# A nanobody against 7,8-dihydro-8-oxoguanine triphosphatase

The target was 7,8-dihydro-8-oxoguanine triphosphatase from the Parcubacteria group.

Target sequence: MIHGAGVIVVNKKGEVLMQHRDNKPTIFWPDHWCYPGGSTEANEDFELAARRELEEETGYIADTLYPLIEENYKRTDEEIVRRHIFWTIYDNKQEIKCNEGSEMKFLKLEELEGKKFIPGQKQLCHLAVEQAKAKNLQ

Starting nanobody, numbered sequentially along the chain: EVQLVESGGGLVQAGGSLRLFCAASGFIEDILFSAWLRQAPGKRREWVALISSSGSTTYADSVKDRFTISRDNAKNTVSLQMNSLKPEDTAIYFCARFTRKGDTLWGQGTQVTVSS

Predicted starting complex, target first:
């Protein structure tokens, strides 16, 4: 079992930070969109991994990570990934860099239609935006 | 096509409890998570609770520690136990199931009314 973590960064417009993966036949999900994330390292819990991957891929250092979902995901016929997905609110101060993939940008939820996504991630982006709205109304 | 049907709604006094049920009429492949949402009069629909395919749960802050979502895979049902109900919990409650392919299935909703 492989352990993975990811984080959906939501800005105040309700947009989600997405990476456009390179179109290479040697990687999983070429030419697909995804939110930042990756595998855990030795002695690394899921939240720490989510923070590390976000910083590595975008340069962004998140304040508070909120849990979104914990799940098992079948990546191949023989590989199961345990995932913890978090979300956070963009601080409107730090620069977002594209250190991985061909593009890193905030997308409106309606802009997700017509794009290829890693399975399940579009639904989780919608959920993260709903949770961000609920936090702002409190 | 598969349909979701909610039940268990009704009128209850503040401080009381209700249990909602959501049944599916058939098999739904590759569920990412199931959820309860609610819509109060004049307000937008808001999420309440979710349960993932692995059984992990998440709750909106407004219902945390009062509501419990659970799943019975043998009966193909998802339920919401609602304790310590408040008038502000008055709403139409909807169940939904979200697939990894991107499909969303909704029930028609069940009314919960909490009187003071």
């Amino acid at each position: 079992m492989i352990h993975g973590a990811g984080v959906i960064v939501v800005n105040k417009k309700g947009e989600v930070l997405m990476q456009h993966r390179d179109n290479k036949p040697t990687i999983f999900w070429p030419d697909h969109w995804c939110y930042p994330g990756g595998s855990t390292e030795a002695n690394e819990d899921f939240e720490l991994a989510a923070r590390r991957e976000l910083e590595e891929e975008t340069g962004y250092i998140a304040d508070t990570l909120y849990p979104l979902i914990e799940e098992n995901y079948k990546r191949t016929d023989e590989e199961i990934v345990r995932r913890h997905i978090f979300w956070t609110i963009y601080d409107n101060k730090q620069e977002i860099k594209c250190n991985e993939g061909s593009e890193m940008k905030f997308l409106k939820l309606e802009e997700l239609e017509g794009k290829k996504f890693i399975p399940g991630q579009k639904q989780l982006c919608h959920l993260a935006v709903e949770q961000a709205k609920a936090k702002n109304l409190q | 096509e598969v349909q979701l049907v909610e039940s268990g709604g009704g009128l209850v006094q503040a401080g009381g409890s209700l249990r909602l049920f959501c049944a599916a009429s058939g098999f739904i492949e590759d569920i990412l998570f199931s959820a309860w949402l609610r819509q109060a009069p004049g307000k937008r629909r808001e999420w309440v609770a979710l349960i993932s395919s692995s059984g992990s749960t998440t709750y909106a802050d407004s219902v945390k520690d009062r509501f419990t979502i659970s799943r019975d895979n043998a009966k193909n049902t998802v339920s919401l136990q609602m304790n310590s109900l408040k008038p502000e919990d008055t709403a139409i409650y909807f169940c939904a199931r979200f697939t990894r392919k991107g499909d969303t299935l909704w029930g028609q909703g069940t009314q919960v009314t909490v009187s003071s």

Nothing here was measured: all structures and effects on binding are computational predictions.

## CDR2 and the target strand

We began with Ser52→Leu/Ser56→Asn in the nanobody, a pair predicted to impair binding severely. Both serines had hydrogen-bonded to the backbone of target Glu70, and the variant could not be placed reliably. Leucine has no hydroxyl and both replacements are larger, but neither could be blamed alone.

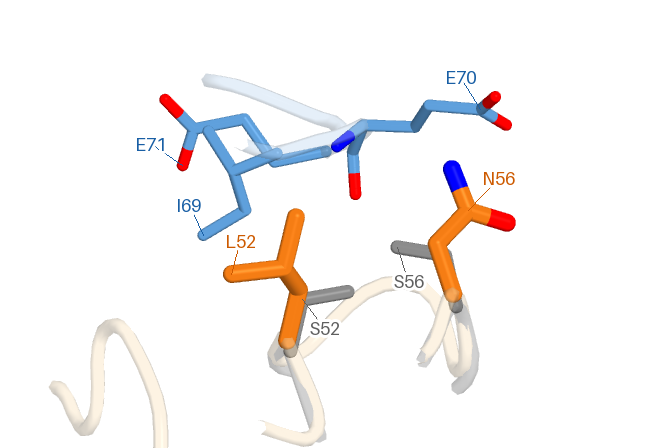
Ser52→Leu/Ser56→Asn overlaid on the earlier pose near target Ile69, Glu70 and Glu71, with old side chains gray, new ones orange and target residues blue. These views use one predicted model apiece and draw its polar contacts as dashes; the description keeps to bonds found in a majority of the models.

## The loops around target Gln123

Gly102→Asn, in CDR3, was expected to hurt badly. The glycine's backbone had hydrogen-bonded to target Gln123, and with asparagine the binding position became uncertain. Glycine permits bends that other residues resist, which this loop may have needed.

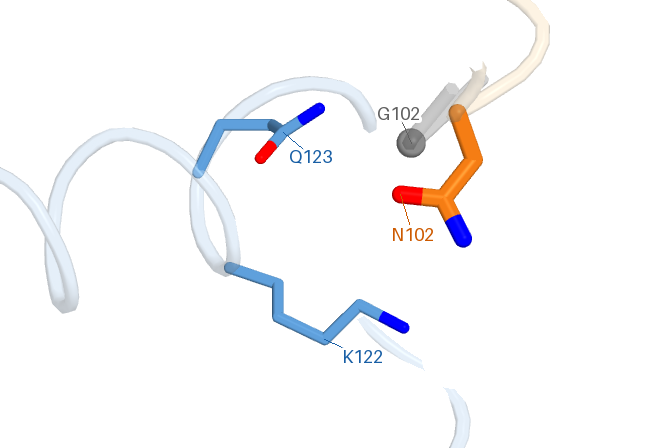
Gly102→Asn overlaid on the earlier pose beside target Lys122 and Gln123.

For Leu32→Thr/Thr99→Asn, the prediction was a large loss of binding. Leu32, in CDR1, had rested against target Gly120, Gln123 and Leu124, while Thr99, in CDR3, only grazed Gln123. No dependable complex emerged. Losing hydrophobic surface at 32 was a plausible cause, though untested separately.

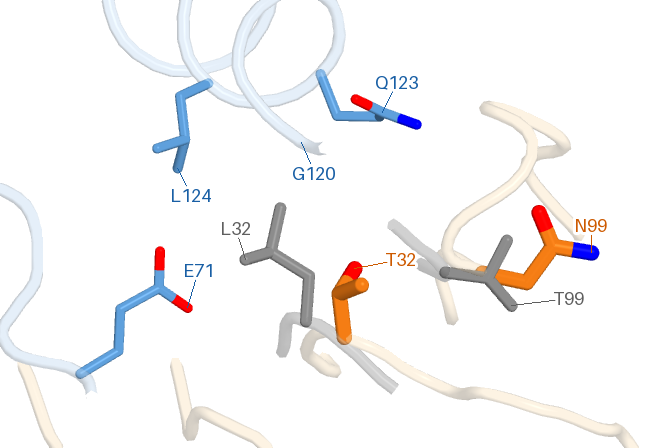
Leu32→Thr/Thr99→Asn with target Glu71, Gly120, Gln123 and Leu124.

The next step, Asp103→Thr, was predicted to impair binding sharply. Asp103 had bonded to target Gln123 through its backbone, which threonine also has, so that contact did not explain why the variant lacked a clear fit.

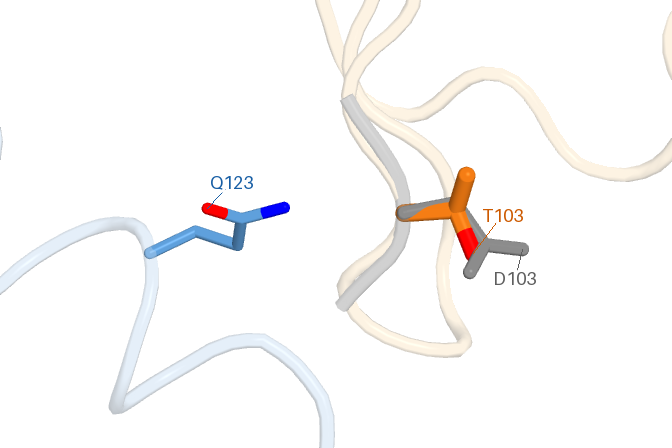
Asp103→Thr overlaid on the earlier pose next to target Gln123.

Leu32→Ile was expected to hurt greatly. Leucine's fit against target Gly120, Gln123 and Leu124 gave way to an unresolved arrangement. Isoleucine is the same size and just as hydrophobic, but like threonine it branches close to the backbone, suggesting that shape mattered here.

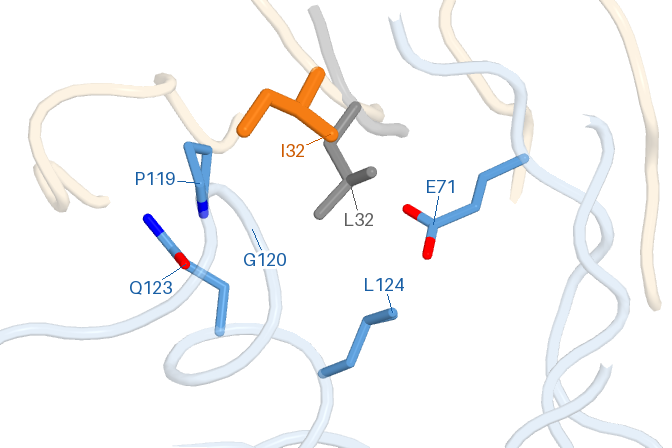
Leu32→Ile among target Glu71, Pro119, Gly120, Gln123 and Leu124.

With Phe98→Thr, in CDR3, predicted binding fell steeply. The ring had lain against target Gln123, and the variant found no convincing position. Threonine was probably too small to replace that broad surface.

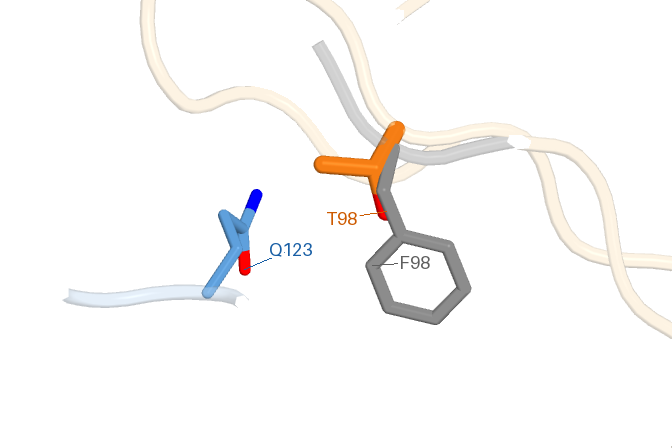
Phe98→Thr overlaid on the earlier pose at target Gln123.

Asp103→Ile/Thr104→Val was predicted to impair binding heavily. Asp103 had made its backbone bond to target Gln123, which Thr104 merely brushed, and with both made nonpolar the complex was uncertain. Both replacements tried at 103 removed a charge and added branching near the backbone, either of which might have disturbed the loop.

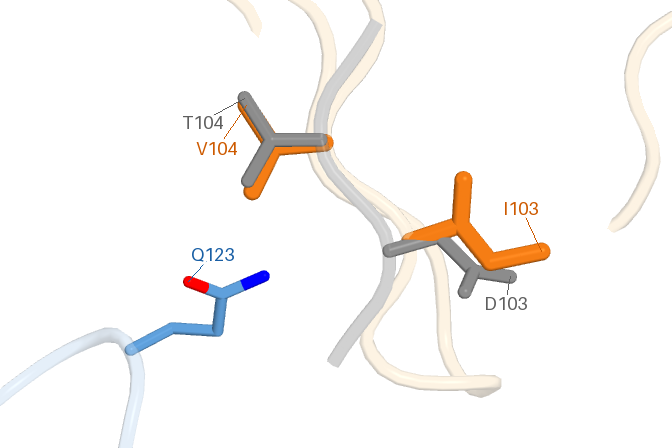
Asp103→Ile/Thr104→Val overlaid on the earlier pose near target Gln123.

Gly102→Thr was expected to do substantial harm. As with asparagine, no trustworthy model remained to show the backbone bond to target Gln123. Two different side chains now pointed to a need for glycine's flexibility or small size.

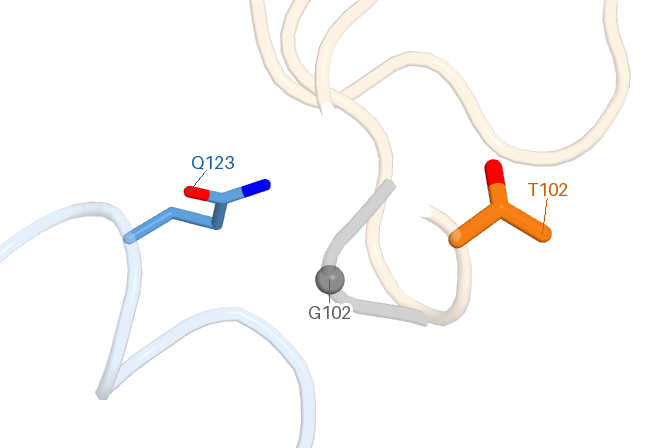
Gly102→Thr overlaid on the earlier pose beside target Gln123.

Phe98→His was predicted to impair binding markedly, and the variant could not be positioned with confidence. Histidine kept a flat ring, but a smaller, more polar one. Together with threonine, it suggested that resting on target Gln123 required a larger aromatic face.

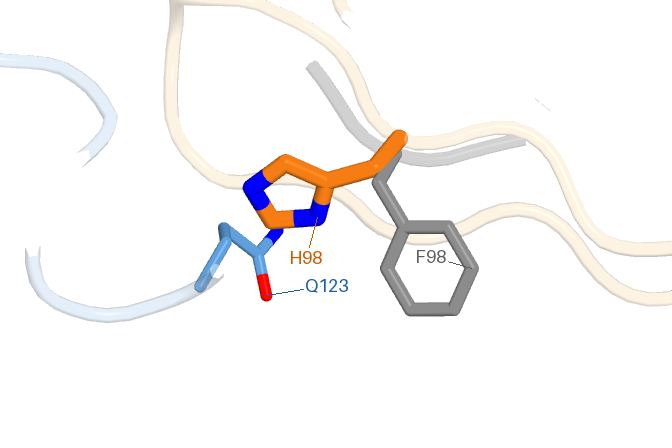
Phe98→His overlaid on the earlier pose at target Gln123.

## Along the helix toward target Leu127

Leu50→Gly, in CDR2, was expected to hurt, though less than the preceding mutations. Leu50 had made a hydrophobic contact with target Leu127. Removing the side chain presumably left a gap, and the binding position was again unclear.

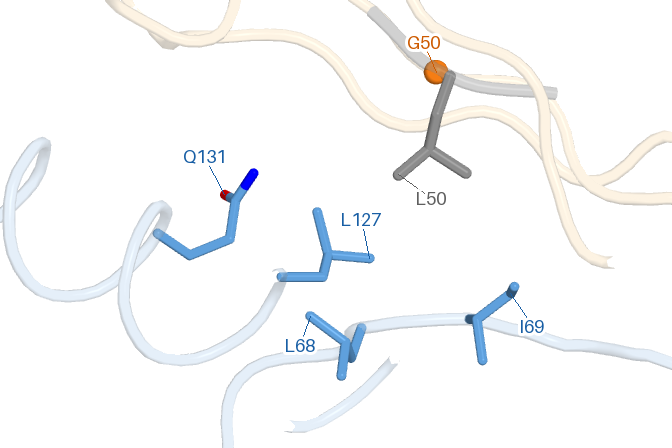
Leu50→Gly with target Leu68, Ile69, Leu127 and Gln131.

Leu32→Phe/Phe98→Tyr was predicted to improve binding, and the pair became part of the running best. Phe32 kept leucine's contacts with target Gly120 and Leu124 and traded Gln123 for Glu71, while Tyr98 stayed on Gln123. Large rings plausibly covered this surface well, although neither mutation could take the credit alone.

The nanobody's framework also gained contacts: Arg44 met target Lys133, Arg45 formed a salt bridge with target Glu130, and Trp47 reached target Leu68. Meanwhile, Ser54 lost its hydrogen bond to the backbone of target Glu70, and Gly102 lost its bond to target Gln123.

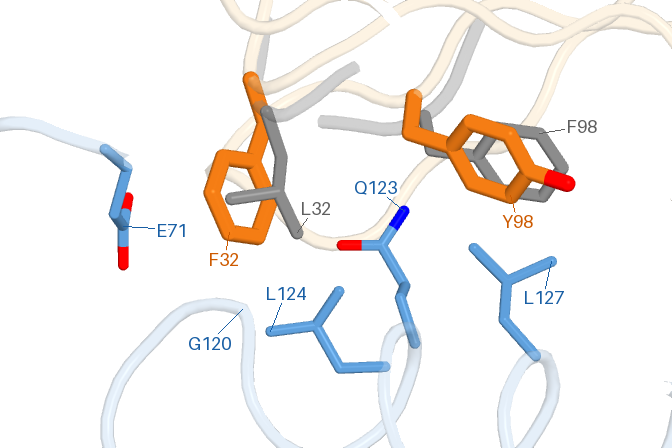
Leu32→Phe/Phe98→Tyr with target Glu71, Gly120, Gln123, Leu124 and Leu127.

On this new running best, Thr104→Leu was expected to hurt severely. Thr104 now hydrogen-bonded to target Gln123, and the leucine variant had no reliable placement. Like the earlier valine, leucine lacks a hydroxyl, so this position may have favored a polar side chain.

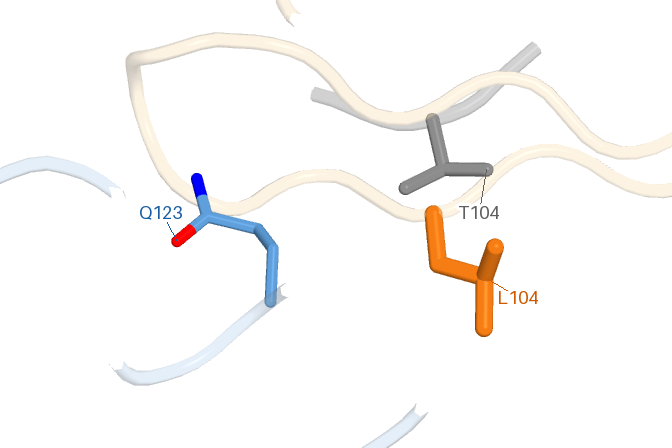
Thr104→Leu next to target Gln123.

## The strand from target Pro67 to Asn72

Ser54→Asp, in CDR2, was predicted to improve binding greatly and was carried forward. The serine had only skimmed target Glu70, Glu71 and Asn72. Aspartate settled against Glu71, hydrogen-bonded to the backbone of Asn72 and formed a salt bridge with target Arg82. Its negative charge apparently found a positive partner despite the nearby glutamates.

Elsewhere in the nanobody, Ser56 gained a hydrogen bond to target Arg82 and Arg44 reached target Ala134, while Asp103 gave up its backbone bond to target Gln123.

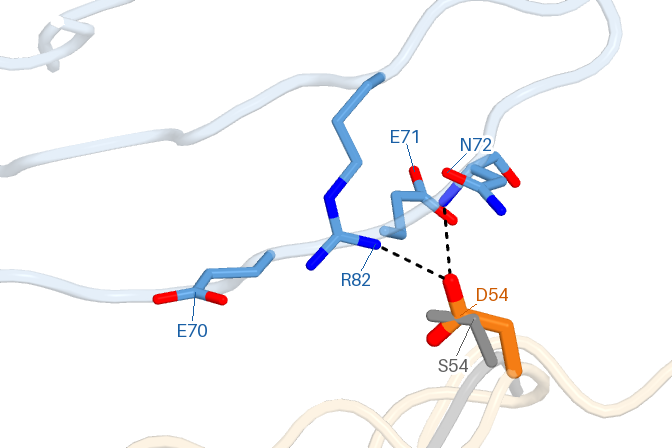
Ser54→Asp with target Glu70, Glu71, Asn72 and Arg82.

Against that running best, Thr58→Ile in CDR2 was expected to hurt considerably. Threonine had nestled against target Pro67 and Leu68 and hydrogen-bonded to the Leu68 backbone. Isoleucine, with no hydroxyl, kept only the packing on Leu68. Farther away, nanobody Arg44 lost target Ala134 and Arg45 lost its packing and salt bridge with target Glu130, hinting that the whole binder had shifted.

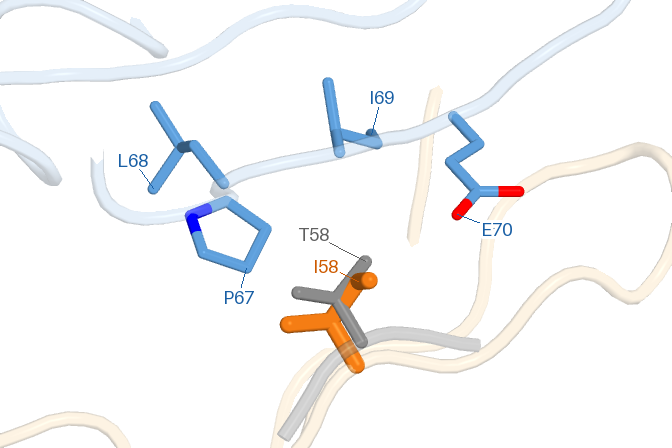
Thr58→Ile beside target Pro67, Leu68, Ile69 and Glu70.

Thr58→Asn/Tyr98→Phe was predicted to impair binding strongly. Asn58 hydrogen-bonded to the backbones of target Pro67 and Leu68 but no longer packed against them, and Phe98 kept target Gln123 while losing Leu127, which Tyr98 had by then reached. Nanobody Phe32 and Leu50 gained target Ile69, and Asp61 paired with target Lys135, but the same Arg44 and Arg45 contacts disappeared. The two mutations could not be separated, although both variants at 58 were consistent with threonine supplying packing and a hydrogen bond together.

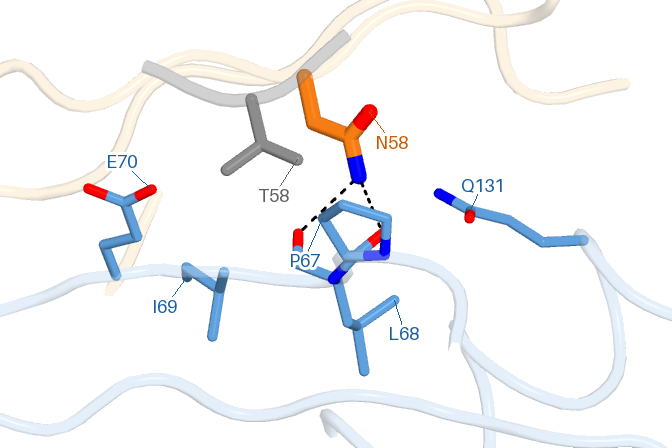
Thr58→Asn beside target Pro67, Leu68, Ile69, Glu70 and Gln131.

## The whole interface

The overall best design carried Leu32→Phe/Ser54→Asp/Phe98→Tyr. It was predicted to bind far better than the starting nanobody, with a confidently modelled interface.

Final sequence: EVQLVESGGGLVQAGGSLRLFCAASGFIEDIFFSAWLRQAPGKRREWVALISSDGSTTYADSVKDRFTISRDNAKNTVSLQMNSLKPEDTAIYFCARYTRKGDTLWGQGTQVTVSS

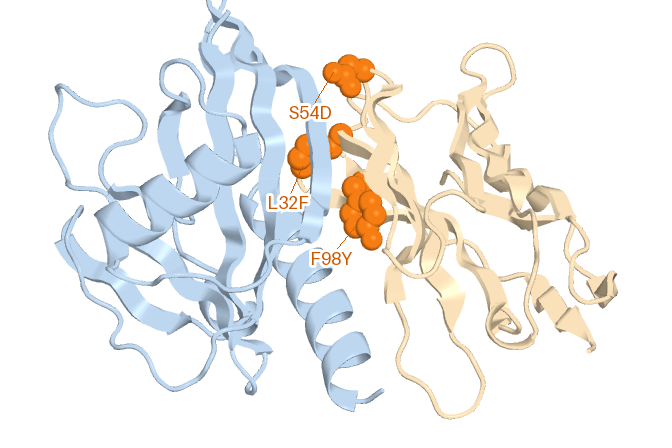
The final complex, with the target pale blue, the binder pale orange and side chains that differ from the start as orange spheres.

## What this target wants

Over the target's Gln123, Leu124 and Leu127, the predictions favored large hydrophobic or aromatic side chains: Phe32 and Tyr98 as a pair, alongside Leu50 and the unchanged Phe33. Along the target strand, they favored compact polar ones: Ser52 and Ser56 by Glu70, Thr58 on Pro67 and Leu68, and above all an aspartate at 54 facing Arg82. Nanobody Arg44, Arg45, Trp47 and Arg100 also contributed modelled contacts, including salt bridges from Arg45 to target Glu130 and Arg100 to target Glu71, but were never varied.

The predictions argued against branching near the backbone at 32, smaller residues at 98, stripping the side chain from 50, enlarging both serines at 52 and 56, and replacing Thr58. They also favored leaving Gly102, Asp103 and Thr104 alone, since every variant touching that stretch of CDR3 was expected to hurt badly.